Editing a nanobody against a DUF4936 family protein

The target was a DUF4936 family protein from Pseudomonadota, or possibly one domain of it: MTDLYVYYRVARPRLTEARAAAAAVLDTMAASSGVTGTLHQRADDALTWMEVYRNIPDADPFLVTLDAAVDAAGLMACLDGERHVERFILCA

The starting binder was a nanobody of 121 residues: QVQLVESGGRLVQTGGSLRLSCAASGDTFSTIAMGWFRQAPGKEREFVAAIMWSDGSTYYADSVAGRFTISRDNAKNTVALQMNSLKPEDTAIYYCAAYLRTRSGGLKKYWGQGTQVTVSS

Folding the sequences together gives this model.
């Protein structure tokens, strides 16, 4: 089981578009994988967002389909800088 | 690390079929999936299909589901895209992609040079 933490900064002029794109990504991943993600903003910076996906059974197909969902939603065009993905597993 | 060479793009008529091929070379141990993207004139590159290297699971964009089939040949390190019921809106440069796991545990995509598919009325 893997948890994914995906974070990036939204370009302020694209904030409405970014919100719609991120929602579409979360919806697509819930429909395709059954993993319901959540969208968070940094408490001290409303333009820094984190998507959290928990309890992923097989991270590799999830990562590939997530890349496709991000591309289909046009999320990258809404960002200021890079999108970061970090994989975690529960400590034994 | 992985080098990708596409082939098979050509002019076909609406309703026709076409098979694209992509040969992968280099370090295939780090490759977790391969796929196809396409870029029509004046549009952004879009996802078409992917196949997982380990178990052969397939994924398709809604616009091509039911018409296109991605397959692999592990012995030849190739993937193919069978395109049936072609439409003018399928006209694009088709790019092969390989997904590799990075040292940090994320993914990196590598691209081929592309092959032109043109679907005439």
């Amino acid at each position: 089981m893997t948890d994914l933490y995906v974070y990036y900064r939204v370009a302020r002029p694209r904030l409405t578009e970014a919100r719609a794109a991120a929602a579409a990504v979360l919806d697509t991943m819930a429909a395709s994988s059954g993993v319901t993600g959540t969208l968070h903003q940094r408490a001290d910076d409303a333009l820094t967002w984190m998507e959290v996906y928990r309890n992923i059974p097989d991270a590799d197909p999830f990562l590939v389909t997530l890349d496709a969902a991000v591309d289909a939603a046009g999320l990258m065009a809404c960002l200021d800088g890079e999108r970061h993905v970090e994989r975690f597993i529960l400590c034994a | 690390q992985v080098q990708l060479v596409e082939s098979g793009g050509r002019l076909v008529q609406t309703g026709g079929s076409l098979r694209l091929s992509c040969a992968a070379s280099g370090d295939t141990f780090s490759t977790i999936a391969m796929g196809w993207f396409r870029q029509a004139p004046g549009k952004e590159r879009e996802f078409v299909a992917a196949i997982m290297w380990s178990d052969g699971s397939t994924y398709y964009a809604d616009s091509v589901a039911g018409r296109f089939t991605i397959s692999r040949d592990n012995a030849k390190n190739t993937v193919a895209l069978q395109m049936n019921s072609l439409k003018p809106e399928d006209t694009a440069i088709y790019y092969c992609a390989a997904y590799l796991r990075t040292r940090s545990g994320g993914l990196k995509k590598y691209w081929g040079q592309g092959t032109q598919v043109t679907v005439s009325s």

The site lay along a target helix, where acidic D60 and D67 flanked nonpolar P61, L63 and V64, and extended to a strand carrying R87. Residues are numbered sequentially along each chain, not by an antibody scheme. All structures and outcomes here came from a prediction model and may not reflect real binding.

All three of the nanobody's binding loops, the CDRs, touched the site. I32 in CDR1 rested on target D60, while M52 and Y59 in CDR2 lay along the helix. In CDR3, Y99 and K109 engaged target D67, R101 paired with target D60, L107 covered target L63 and V64, and the G105 backbone hydrogen-bonded to target R87. Framework residue F47 met target A68. Each mutant was made from, and compared with, the best design so far, called the working design.

The first mutant combined M52F and Y59N, and in silico the pair lowered affinity sharply. Binder M52 had lain across target D60, P61 and V64, and binder Y59 against target P61 and T65. The mutant could not be placed reliably on the target. A rigid phenyl ring may have fitted poorly where flexible methionine had sat, but this mutant could not separate the two edits.

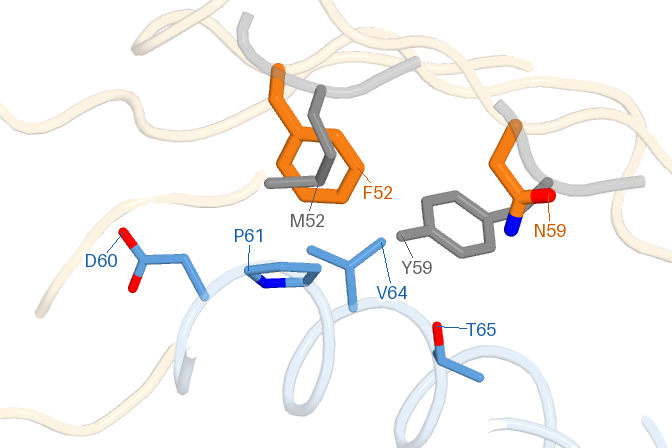
M52F and Y59N beside target D60, P61, V64 and T65, with old side chains in gray, new ones in orange and target residues in blue. Throughout, dashed lines are the polar contacts of just the one model drawn; some don't hold up in repeat predictions, and the text doesn't count them.

Once Y59M was introduced, the predicted interaction stayed about as strong. Methionine touched target V64 in place of the tyrosine's partners, P61 and T65. One nonpolar contact seemed to have been traded for another of similar worth, and the edit was not kept.

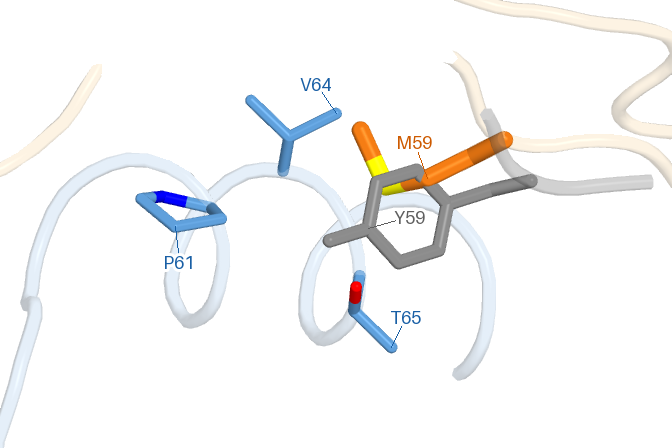
Y59M beside target P61, V64 and T65.

The Y59T mutant was predicted to bind about as well as the working design. The short threonine only grazed target T65 and no longer reached P61, which suggested that the tyrosine ring had been contributing little overall. The working design stayed as it was.

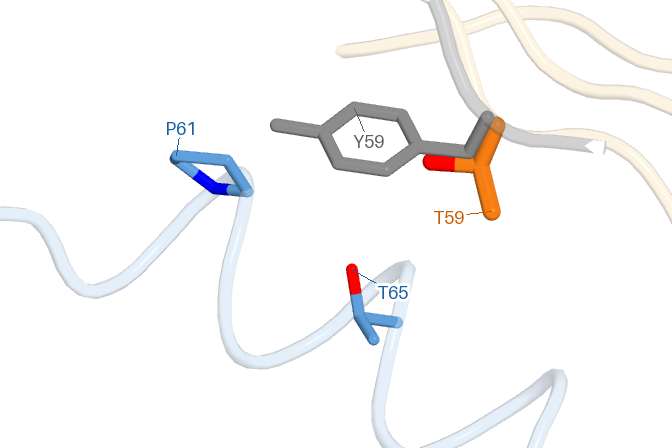
Y59T with target P61 and T65.

Per the model, L107I probably did little to affinity. Leucine had touched target L63 and V64, whereas isoleucine, which branches closer to the backbone, kept only L63. A hydrophobic side chain of the same size was apparently an adequate substitute, but leucine was retained.

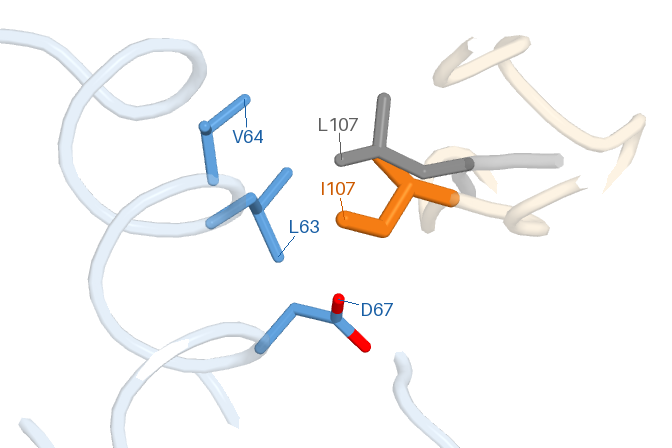
L107I near target L63, V64 and D67.

In silico, A50P with K109I greatly reduced affinity. Binder A50 had just brushed target V64, and binder K109 had formed a salt bridge with target D67. No dependable arrangement of the mutant complex emerged. Isoleucine cannot pair with a carboxylate, and proline restricts the backbone and removes its amide hydrogen, so either edit could have done the damage.

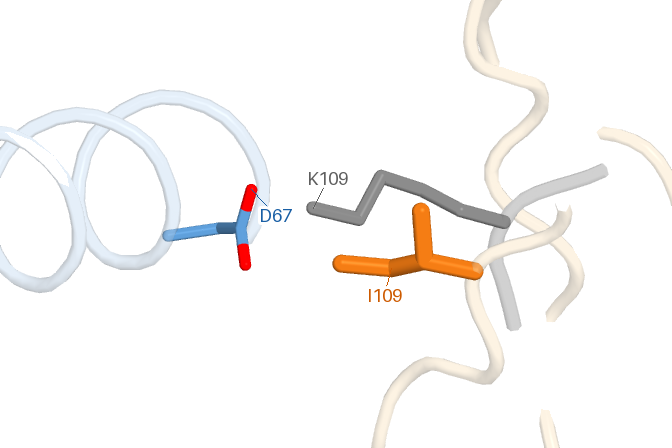
The K109I edit beside target D67.

Once Y99R was introduced, the modelled interaction weakened severely. Tyrosine had leaned on target V64 and D67 and hydrogen-bonded to D67. Arginine might seem a natural partner for an aspartate, yet the model found no convincing binding position for this mutant. A complementary charge apparently could not replace the shape and hydroxyl of tyrosine.

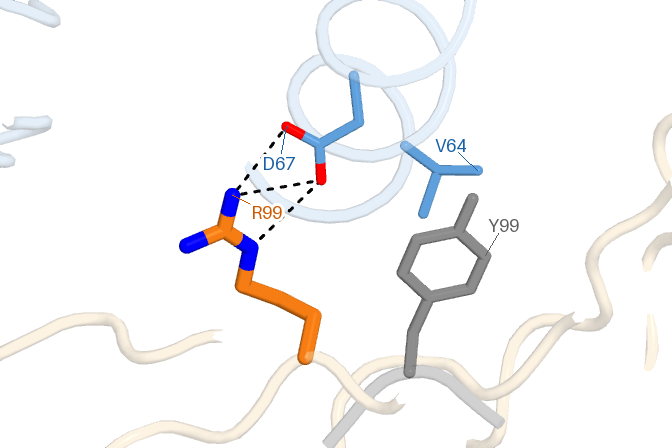
Y99R with target V64 and D67.

The R101P mutant was predicted to be a better binder than the working design. Arginine had made a salt bridge with target D60, but had also sat near the like charge of target R87. Proline made no lasting contact with the target. Relief of that repulsion, or a stiffer CDR3, may have outweighed the lost bridge in this setting, though the contacts did not settle the cause. R101P was carried forward.

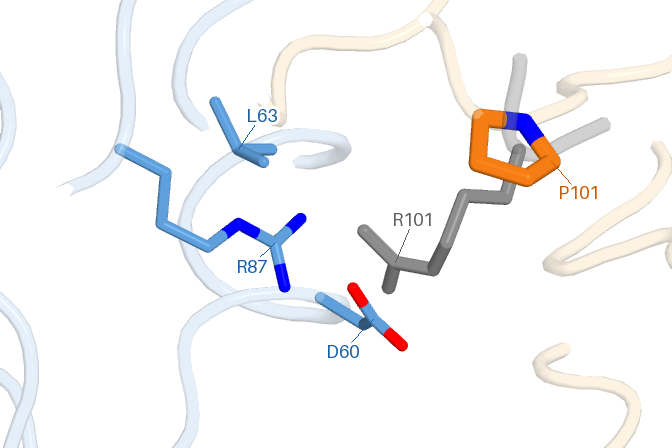
R101P near target D60, L63 and R87.

Per the model, Y59N on this new background probably left affinity about unchanged. Asparagine gave up the ring's packing against target P61 and T65 and only skimmed T65, while binder F37 gained a contact with target D71. The edit was not adopted. Its mildness cast suspicion on M52F in the first mutant, although the backgrounds differed.

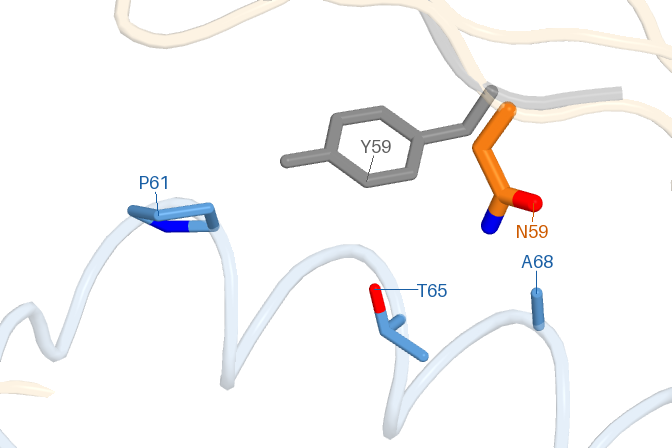
Y59N beside target P61, T65 and A68.

In silico, A50P with Y99L cut affinity steeply. Binder A50 had been at the fringe of target V64, binder Y99 had engaged target D67, and the mutant's placement was too uncertain to read new contacts from. Leucine lacks the hydroxyl for a hydrogen bond to the aspartate, but proline may also have distorted the base of CDR2. Neither edit could be blamed alone.

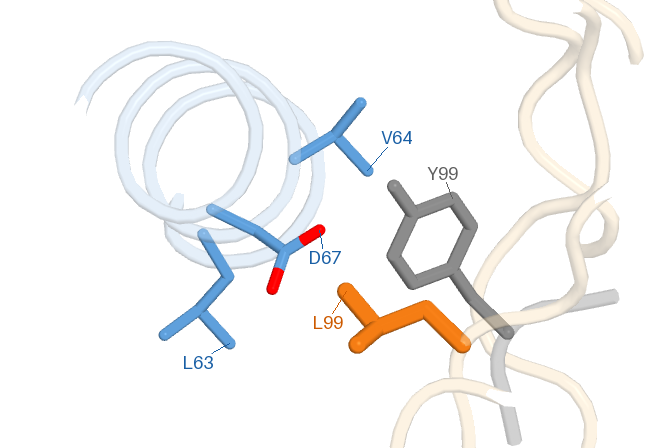
The Y99L edit with target L63, V64 and D67.

Once M52V and S104T were introduced together, the predicted interaction strengthened. Valine covered target D60, P61 and V64 just as methionine had, but with a compact side chain that has less freedom to lose on binding. Threonine kept serine's hydrogen bond to the backbone of target V85 and its backbone-to-backbone bond with target R87, and added packing against E86 on the same strand.

Contacts shifted elsewhere too. Target D71 gained packing from binder F37 and a hydrogen bond from the backbone of binder F47, while binder Y99 lost its contact with target V64 and its hydrogen bond to D67. This mutant alone could not show which edit mattered, and both entered the working design.

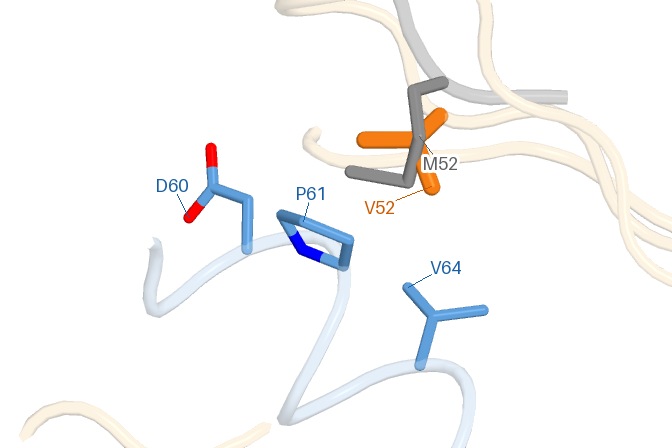
The M52V edit beside target D60, P61 and V64.

Y59N was then tried again, and this mutant was predicted to bind better than the working design. Where tyrosine had rested on target P61 and T65, asparagine now both touched T65 and hydrogen-bonded to it, a suitable pairing for a small amide and a threonine. Binder A33 reached target V64, binder F47 replaced F37 in packing against target D71, and binder Y99 recovered its hydrogen bond to target D67. The preceding pair of edits may have seated the nanobody so that asparagine could reach its partner, which would explain why the same edit had earlier been neutral. Y59N was kept.

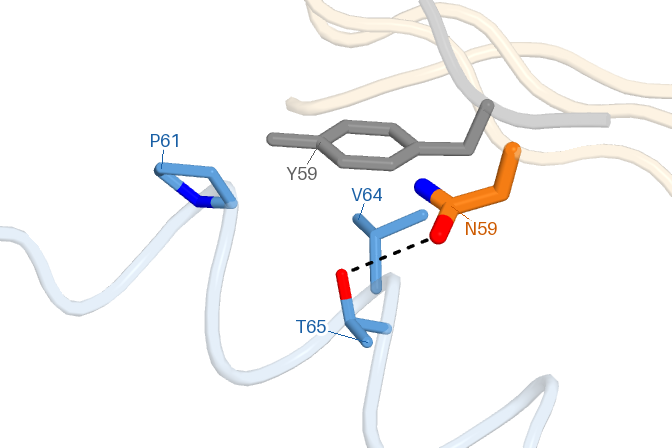
Y59N with target P61, V64 and T65.

Per the model, the reversion P101R probably made little difference to affinity. Unlike proline, arginine reached the target, restoring both the salt bridge with D60 and the closeness to R87. Binder A33 left target V64, and binder Y99 and G105 lost their hydrogen bonds to target D67 and R87, respectively. Proline stayed, but its earlier advantage seemed to depend on the rest of the interface.

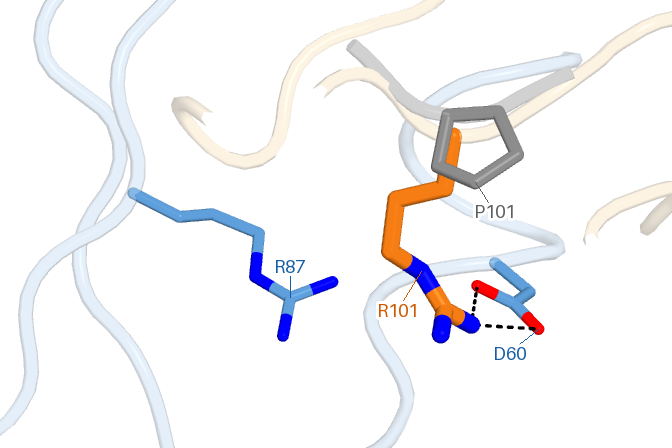
P101R near target D60 and R87.

In silico, S54F with N59Q lowered affinity by a wide margin. Serine had lightly touched target D60 and P61, and phenylalanine found no stable partner. Glutamine kept asparagine's interactions with target T65, adding hydrogen bonds to the target backbone at P61 and T65 and packing against V64. However, binder A33 came off target V64, and binder F47 lost its hold on target D71. Either larger side chain might have shifted the binder, and richer contacts at one position did not make a better design.

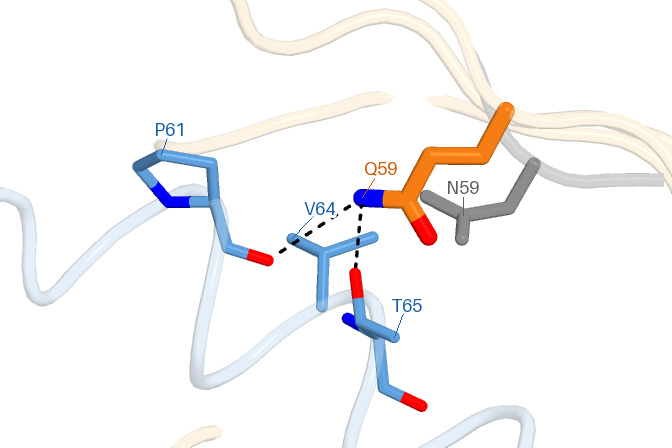
The N59Q edit beside target P61, V64 and T65.

Once I32F was introduced, the computed interaction became much weaker. Isoleucine had touched only target D60, while phenylalanine also reached L63 and V64. Binder Y99 gained target V64, and binder T104 gained target E82 and the backbone of R83. Yet binder A33 again parted from target V64, and binder F47 from target D71. The bulky ring plausibly acted as a wedge, tilting the framework away from the far end of the helix.

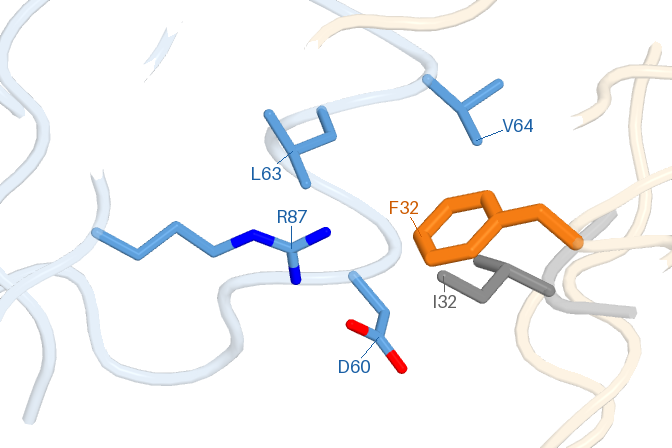
I32F with target D60, L63, V64 and R87.

The V52P mutant was predicted to be a worse binder than the working design. Valine had sat against target D60, P61 and V64, and proline held none of them consistently. The two residues are similar in size, but proline's side chain loops back onto its own backbone, which probably left this patch uncovered. Valine remained.

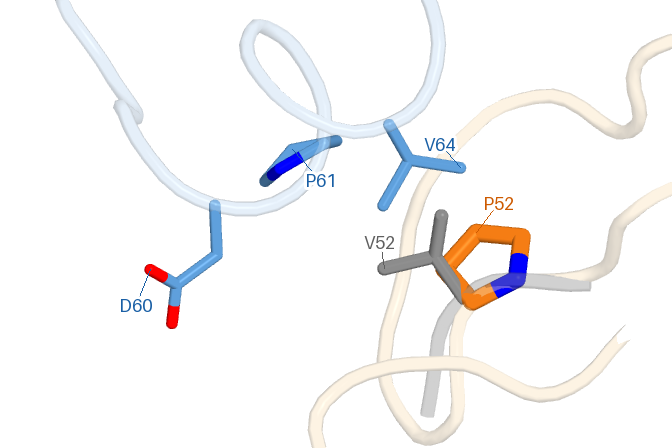
V52P near target D60, P61 and V64.

Per the model, the reversion T104S probably left affinity much as it was. Serine made the same hydrogen bonds to the backbone of target V85 and R87, and this time also lay against E86. Threonine was retained, but its extra methyl group looked dispensable. That pointed to M52V as the likelier source of the earlier joint gain, with the caveat that binder position 59 had changed since.

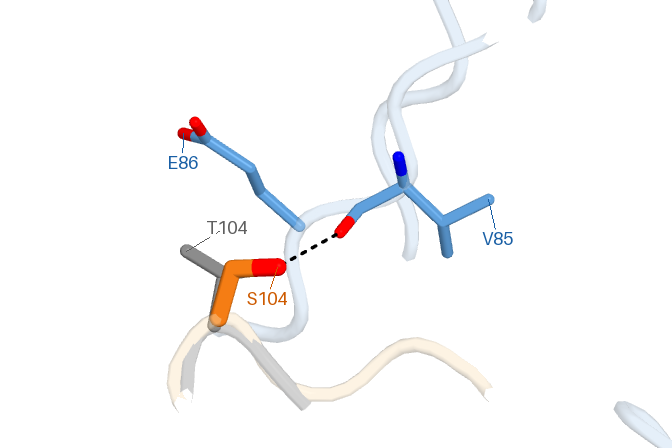
T104S beside target V85 and E86.

In silico, Y99R on the current working design reduced affinity drastically. This time the contacts could be read: arginine replaced tyrosine's packing and hydrogen bond at target D67 with a salt bridge, and touched target L63. Binder F47 lost target D71, which binder F37 now touched, and binder N59 no longer packed against target T65. The charge pair seemed to have formed at the expense of the wider fit.

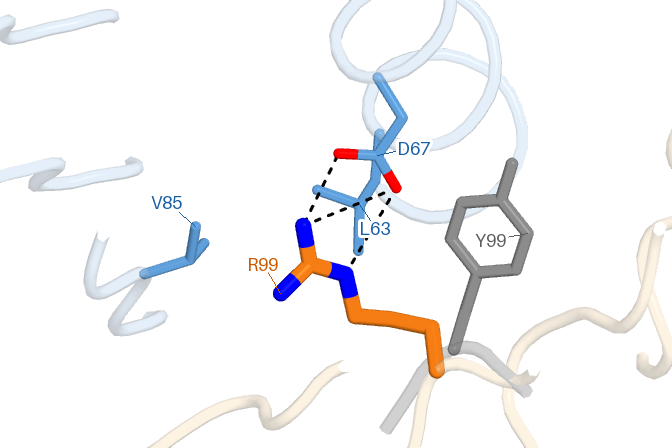
Y99R with target L63, D67 and V85, the old binder laid onto the new pose.

Once I32L and A33Q were introduced, the predicted interaction weakened greatly. Binder I32 had rested on target D60 and binder A33 on target V64, and the mutant had no trustworthy placement. Glutamine may have been too long and polar for the space beside that valine, although the altered branching at position 32 could also have contributed.

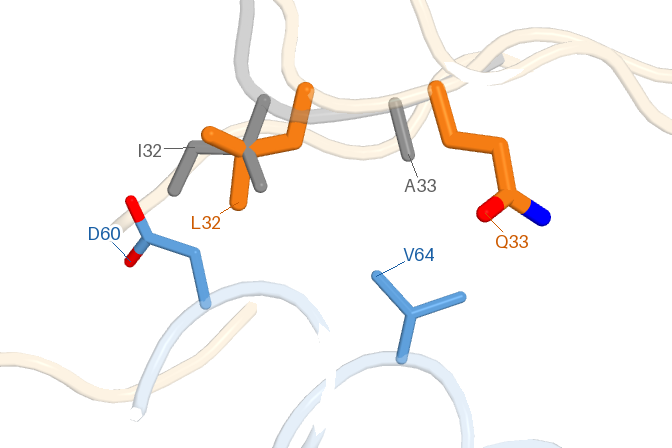
I32L and A33Q beside target D60 and V64.

The L107G mutant was predicted to be a far worse binder than the working design. Leucine had covered target L63 and V64, whereas glycine made no persistent contact. Binder Y99 picked up target L63 but lost its hydrogen bond to D67, and packing was lost between binder F47 and target D71 and between binder N59 and target T65. Given that isoleucine had been tolerated, the position appeared to need hydrophobic bulk more than one exact shape.

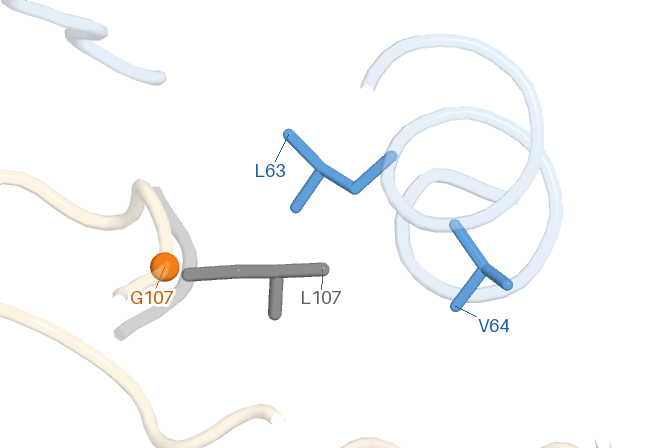
L107G with target L63 and V64.

The best design overall carried M52V, Y59N, R101P and S104T. It was predicted to bind far better than the starting nanobody, and its interface was modelled with confidence.

Its sequence was: QVQLVESGGRLVQTGGSLRLSCAASGDTFSTIAMGWFRQAPGKEREFVAAIVWSDGSTNYADSVAGRFTISRDNAKNTVALQMNSLKPEDTAIYYCAAYLPTRTGGLKKYWGQGTQVTVSS

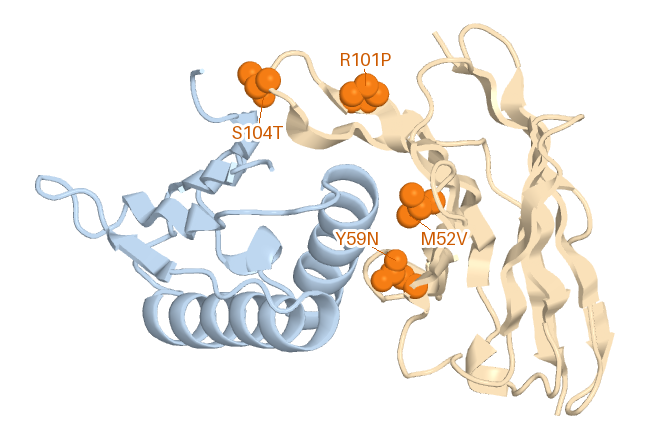
The whole final complex, with the target in pale blue, the binder in pale orange and the side chains that differ from the start as orange spheres.

Taken together, the predictions favored a binder that covered the nonpolar part of the target helix with aliphatic side chains of modest size. That meant valine at binder position 52 over target D60, P61 and V64, leucine or isoleucine at 107 against target L63, and I32 and the small A33 left in place in CDR1. For the polar residues of the helix, they favored binder Y99 and K109 at target D67, though the lysine was never changed alone. Position 59 was tolerant, and asparagine there, bonded to target T65, helped only after V52 and T104 were present. On the target strand, either serine or threonine at binder position 104 supplied hydrogen bonds to the backbone. Position 101 needed no salt bridge, and proline served at least as well as arginine.

The predictions argued against phenylalanine at 32, proline at 52, arginine at 99 and glycine at 107. Proline at 50, phenylalanine at 52 or 54 and glutamine at 33 or 59 were among the suspects, but appeared only in paired edits. Above all, the predictions favored keeping the binder seated along the whole helix, out to framework F47 on target A68 and D71, since mutants that gained local contacts while loosening F47 from D71 fared much worse.